Designing a minibinder for the SNAI lectin domain

The target is the ricin B-type lectin domain of the ribosome-inactivating protein SNAI from Sambucus nigra.

Target sequence: VEVTRRISGWDGLCVDVRYGHYIDGNPVQLRPCGNECNQLWTFRTDGTIRWLGKCLTASSSVMIYDCNTVPPEATKWVVSIDGTITNPHSGLVLTAPQAAEGTALSLENNIHAARQGWTVG

Starting binder: MSLEEQLEIVVEVAKEVKEMVKNGASAEEVIDFMTDKAVNAPEEDQEPLAILYSILYDATYDPPNSREELEKLSIEKILKKAEEKLKKQQ

This is the structural model for those sequences.
Amino acid sequence: VEVTRRISGWDGLCVDVRYGHYIDGNPVQLRPCGNECNQLWTFRTDGTIRWLGKCLTASSSVMIYDCNTVPPEATKWVVSIDGTITNPHSGLVLTAPQAAEGTALSLENNIHAARQGWTVG
Amino acid sequence: MSLEEQLEIVVEVAKEVKEMVKNGASAEEVIDFMTDKAVNAPEEDQEPLAILYSILYDATYDPPNSREELEKLSIEKILKKAEEKLKKQQ
């Protein structure tokens, strides 16, 4: 069964599709948590995390893409009990470079920092 | 689903939104409505509703919670924008 949840992290900010644009390459950022669908992510059993069908994607930064237009390994994530969200192919974890609204998310080596800890709502 | 069928979904829901705005709905209420529509949509309806959501969200973004920009967006303008965006998805 698929679940749709918010992802909150550093300073209680939420993972958000910037401007709600339904377009490949649109950045994923931090925003104050709210009700808008920009912050609702569907966790699929195939390891993808999707916003309205597009995949959270490990690219030059963290972006959304049509799941079929990128290498499958770039769309896979493991949500771990320690709060990390890992892209297994790269071995890097979802990271907030700053605890600030509008900050684009990155992938970085896991150092168990608060900025790499996420709660799936 | 054909482009024409997708645009019919967009027009139908956009008309609901315009009626809400005429009846005094705030920008926040419109975004809440669209969130519910897009999240709960059958898979085949997700793309046109996501596109409509994006158009309406963009209209309320600057200035934030702008009801005036929603009032200015006609169904015809919404449809033109949606057609443009949906063609890029194909």
């Amino acid at each position: 069964v698929e679940v749709t949840r918010r992802i909150s992290g550093w300073d209680g900010l939420c993972v958000d599709v910037r401007y709600g644009h339904y377009i490949d390459g649109n950045p994923v950022q931090l925003r104050p948590c709210g009700n808008e669908c920009n912050q609702l992510w569907t966790f699929r059993t195939d390891g993808t995390i999707r916003w309205l069908g597009k995949c959270l994607t490990a690219s030059s930064s963290v972006m959304i893409y049509d799941c079929n237009t990128v290498p499958p390994e770039a769309t896979k994530w493991v949500v771990s009990i320690d709060g990390t969200i890992t892209n297994p192919h790269s071995g890097l974890v979802l990271t907030a470079p700053q605890a600030a609204e509008g900050t684009a998310l990155s992938l970085e080596n896991n150092i168990h920092a608060a900025r790499q800890g996420w709660t799936v709502g | 689903m054909s482009l024409e069928e997708q645009l019919e979904i967009v027009v139908e829901v956009a008309k609901e939104v315009k009626e809400m705005v005429k009846n005094g709905a705030s920008a926040e209420e419109v975004i809440d409505f669209m969130t519910d529509k897009a999240v709960n949509a059958p898979e085949e309806d997700q793309e046109p509703l996501a596109i409509l959501y994006s158009i309406l969200y963009d209209a309320t973004y600057d200035p934030p919670n702008s009801r005036e920009e929603l009032e200015k967006l006609s169904i015809e303008k919404i449809l033109k924008k949606a057609e443009e965006k949906l063609k890029k998805q194909q």

All structures here are models, and the effects on binding are estimates that no experiment has checked.

Binder K85 and K88, on helix 5, have no lasting contact with the target. What does K85→W/K88→L do?

Prediction: The design ranks better and becomes the template for further substitutions. W85 lies against target H21 and I23, while L88 finds no steady partner. The broad indole probably covers this loop better than a flexible lysine.

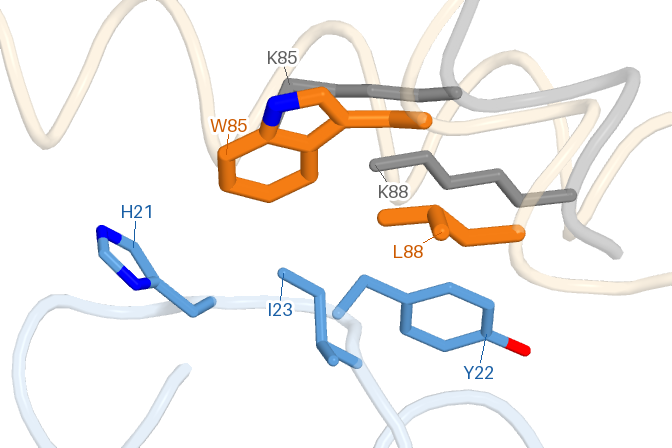
K85→W/K88→L near target H21, Y22 and I23, with old side chains gray, new ones orange and target residues blue. In every panel, a dashed line is a polar contact in that particular model; the description keeps to bonds found in a majority of the models.

Binder E47, on helix 3, grazes target Y22. How does E47→M fare?

Prediction: It is strongly disfavored by the calculation. Methionine also just grazes Y22, and binder Y53 loses its packing against target N38. These small changes hardly explain so large a penalty.

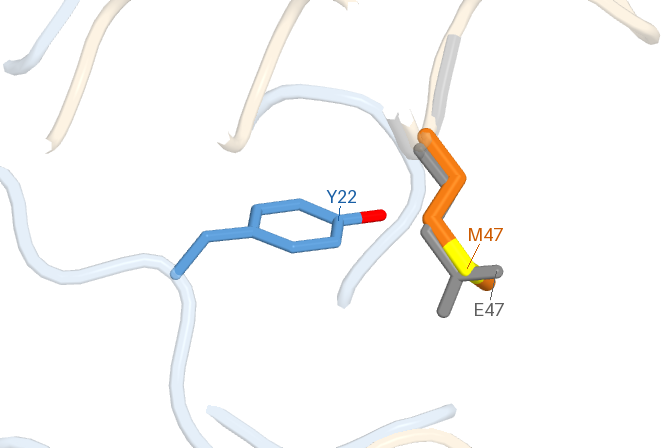
E47→M beside target Y22.

On the same helix, binder Y57 rests against target Y19, G20, E36 and N38. What about changing it too, in E47→M/Y57→M?

Prediction: The pair ranks far worse. The binder cannot be placed reliably, so there are no new contacts to interpret.

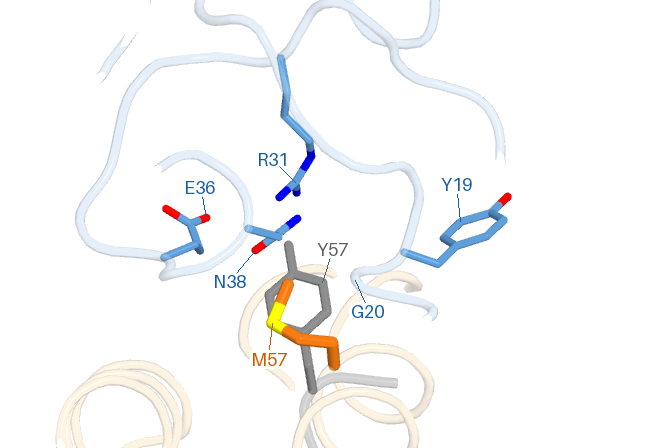
Y57→M with target Y19, G20, R31, E36 and N38.

Binder Y53, also on helix 3, packs against target C37, N38 and W51, and hydrogen-bonds to N38 and the C37 backbone. What follows from Y53→I?

Prediction: The design is far inferior by the score, and its position on the target is uncertain. Isoleucine presumably lacks the reach and the hydroxyl this site calls for.

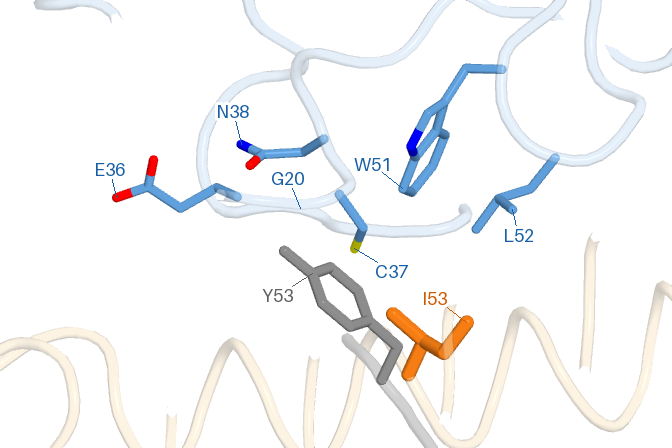
Y53→I among target G20, E36, C37, N38, W51 and L52.

Binder Q46, early in helix 3, leans on target L52. Does Q46→L make a difference?

Prediction: The ranking is essentially unchanged, and the template stays. Leucine touches the same residue, suggesting that either side chain can supply this contact.

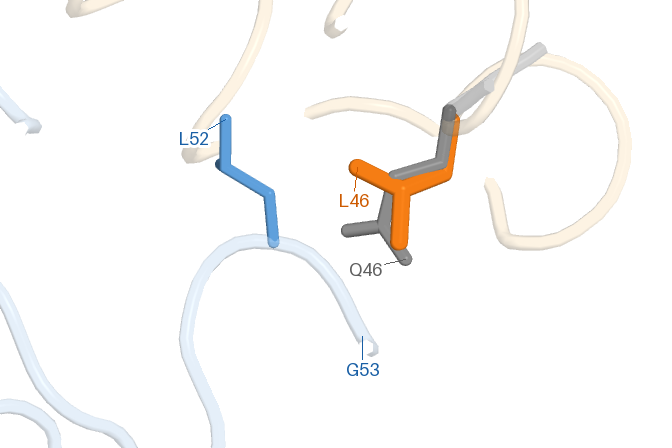
Q46→L beside target L52 and G53.

Binder W85 covers target H21 and I23. What happens with W85→K, leaving binder L88 in place?

Prediction: It ranks worse. Lysine makes no stable contact, and binder S54 loses its hydrogen bond to the target Y22 backbone. This reversal isolates tryptophan's contribution to the earlier gain.

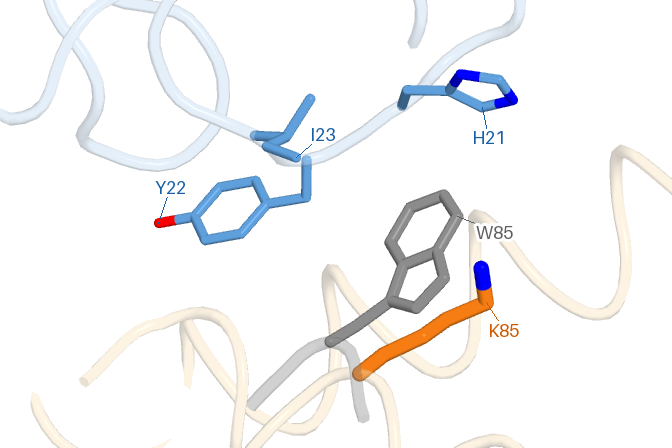
W85→K near target H21, Y22 and I23.

On helix 2, binder E28 has no steady target partner, while A38 touches target L52. How does E28→Y/A38→Y compare?

Prediction: The pair is computed to be unfavorable. Y28 stays unengaged, and Y38 keeps the L52 contact and hydrogen-bonds to its backbone. However, binder T35 loses its bond to target C37, and binder Q46 leaves L52. The added bulk may shift the helices, though neither substitution is tested alone.

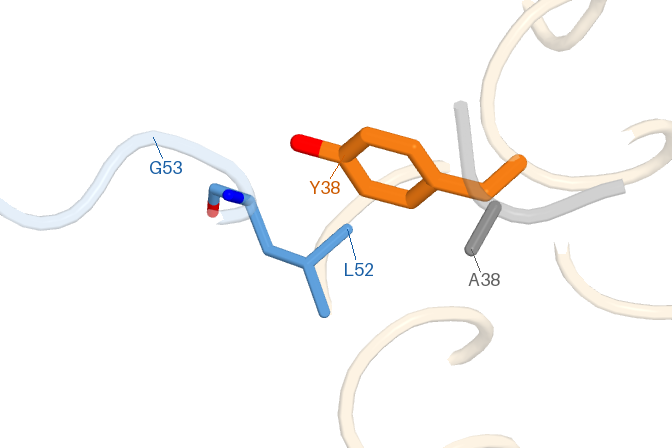
A38→Y beside target L52 and G53.

Binder Q89, on helix 5, touches target Y22 and hydrogen-bonds to its backbone and to target K54, near where binder W85 meets H21 and I23. What does W85→K/Q89→N bring?

Prediction: This design ranks far worse. K85 has no regular partner, and N89 only brushes Y22. The penalty exceeds that of W85→K alone, plausibly because both of the helix's holds on this loop are loosened.

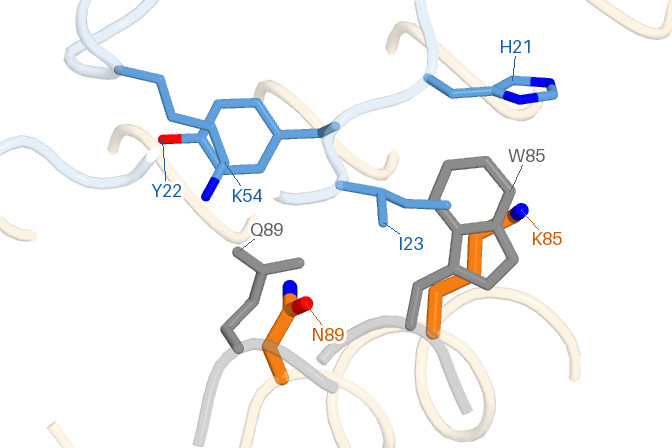
W85→K/Q89→N with target H21, Y22, I23 and K54.

Binder Y57 still spans target Y19, G20, E36 and N38. What does Y57→M do by itself?

Prediction: The design is superior by the score and becomes the template. M57 only skims Y19 and N38, so the contacts do not explain the gain. The earlier penalty for E47→M/Y57→M now appears to come from E47→M.

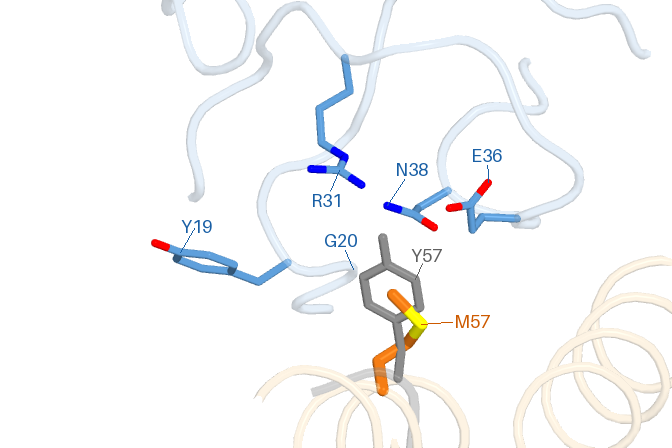
Y57→M among target Y19, G20, R31, E36 and N38.

Binder V39, on helix 2, just reaches target C37, L40 and L52. Where does V39→F land?

Prediction: It is favored by the calculation and joins the template. F39 packs against all three and target T4, probably filling a largely nonpolar patch that valine leaves open. Binder I31 now meets target N35, and binder E43 forms a salt bridge with target R44, although binder T35 loses its bond to the C37 backbone.

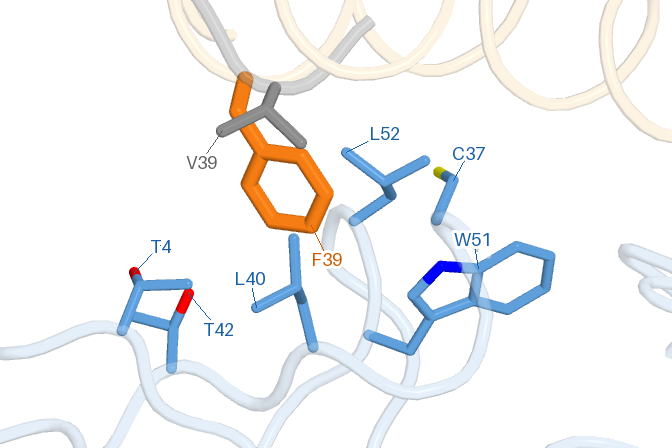
V39→F with target T4, C37, L40, T42, W51 and L52.

Binder Y53 hydrogen-bonds to target C37 and N38, and binder D58, farther along helix 3, touches and hydrogen-bonds to target H21. What comes of Y53→F/D58→N?

Prediction: The pair is computed to be highly unfavorable. F53 still lies against target C37 and W51 but loses both hydrogen bonds and the N38 packing. N58 keeps its bond to H21 without the packing. The missing hydroxyl is a likely cause, but the lost charge could also matter.

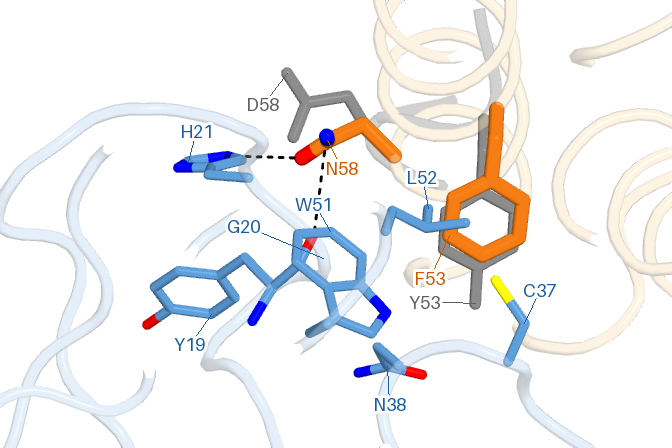
Y53→F/D58→N among target Y19, G20, H21, C37, N38, W51 and L52.

Binder F39 sits against target T4, C37, L40 and L52. How does F39→Q rank?

Prediction: It ranks far worse. Q39 retains only L40, and the salt bridge to target R44 disappears. Together with valine's showing, this suggests that the patch needs both bulk and nonpolar character.

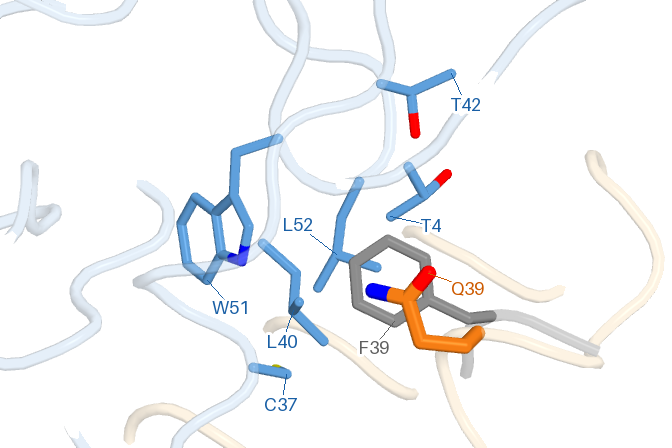
F39→Q with target T4, C37, L40, T42, W51 and L52.

Binder I51, on helix 3, contacts target Y22, while binder Y53 engages target C37, N38 and W51. What about I51→V/Y53→I?

Prediction: The calculation disfavors it. V51 scarcely reaches Y22, and I53 touches only C37, with no hydrogen bonds. Both side chains seem too short, though their shares of the loss cannot be separated.

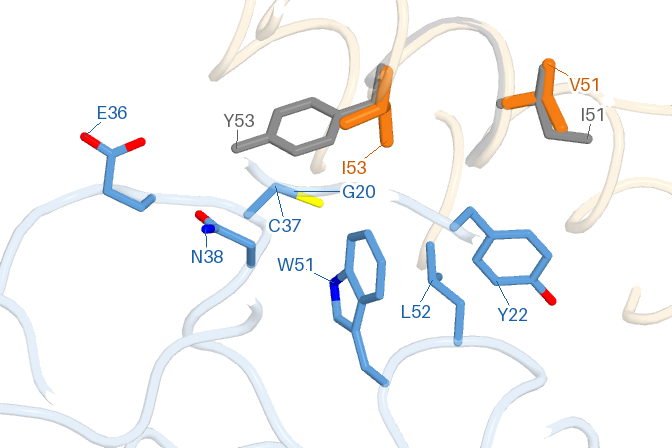
I51→V/Y53→I among target G20, Y22, E36, C37, N38, W51 and L52.

Binder Q89 hydrogen-bonds to target Y22 and K54. What if it changes along with that same binder tyrosine, in Y53→I/Q89→N?

Prediction: The result is inferior by the score. I53 again keeps only target C37. N89 preserves both bonds, adds one to the target D24 backbone and touches target I23, but these extra contacts apparently do not offset the losses.

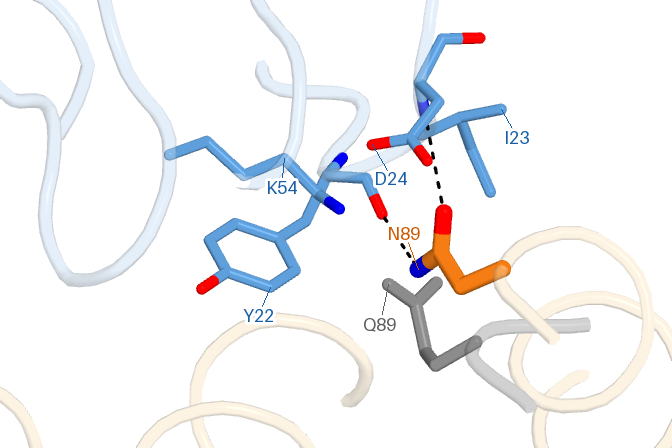
Q89→N near target Y22, I23, D24 and K54.

Binder E8 and I9, on helix 1, make no sustained target contact. Does E8→K/I9→V matter?

Prediction: It ranks worse. Neither new residue engages the target, yet binder I31 leaves target N35 and the salt bridge to target R44 is lost. An indirect effect through charge or internal packing is possible.

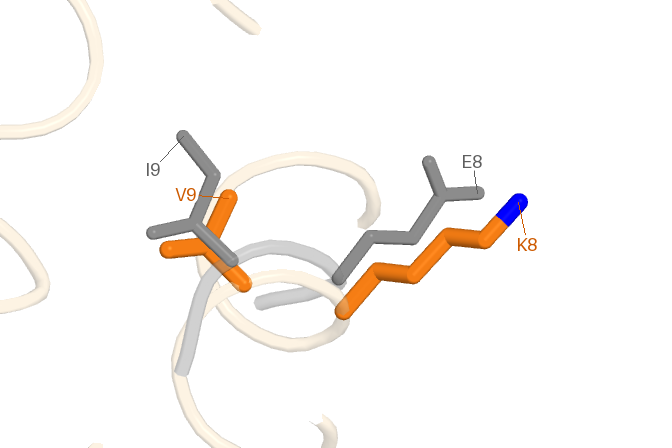
E8→K/I9→V, with no target residue close enough to draw.

With binder Q89 bonded to target K54 and the target Y22 backbone, what does Q89→N do alone?

Prediction: It is strongly disfavored by the calculation. Both bonds survive and binder L88 meets target I23, while binder I31 and D32 lose target N35. The shorter side chain may tilt the binder, but the contacts do not explain why the penalty is milder when Y53→I accompanies it.

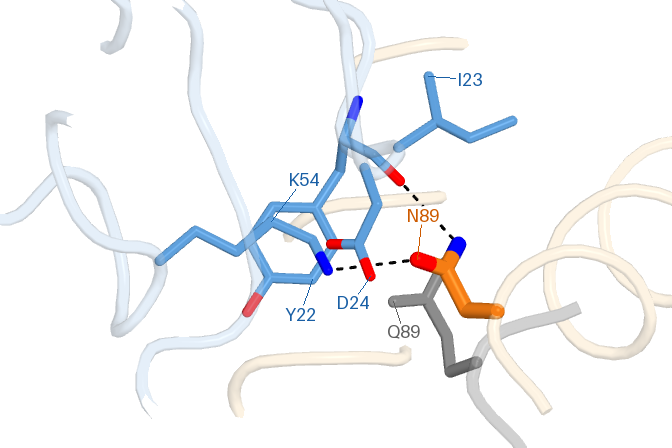
Q89→N beside target Y22, I23, D24 and K54.

The best design overall carries V39→F/Y57→M/K85→W/K88→L and ranks far better than the start, with a confidently modeled interface.

Final binder: MSLEEQLEIVVEVAKEVKEMVKNGASAEEVIDFMTDKAFNAPEEDQEPLAILYSILMDATYDPPNSREELEKLSIEKILKKAEEWLKLQQ

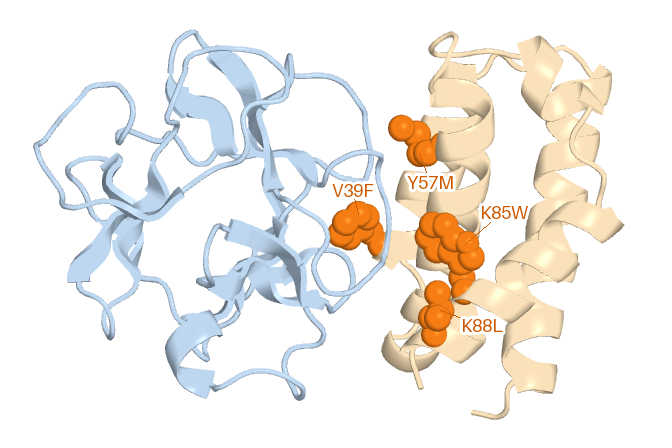
The final complex, with the target pale blue, the binder pale orange and side chains that differ from the start as orange spheres.

What, then, does this target want? The predictions favor three aromatic anchors on the binder: F39 on the patch of target T4, C37, L40 and L52; Y53, packing against target W51 and hydrogen-bonding to target C37 and N38; and W85 over target H21 and I23. They also prefer glutamine to asparagine at binder position 89, and methionine to tyrosine at 57. In the model, binder S54 and D58 add hydrogen bonds along the target's G20 to Y22 loop, while binder E47, A50 and I51 pack around Y22.

The calculations argue against smaller or less aromatic replacements for the anchors, and against methionine at binder position 47. They also counsel care in judging by contacts alone: predicted binding can improve as contacts thin out, and can suffer from substitutions away from the interface.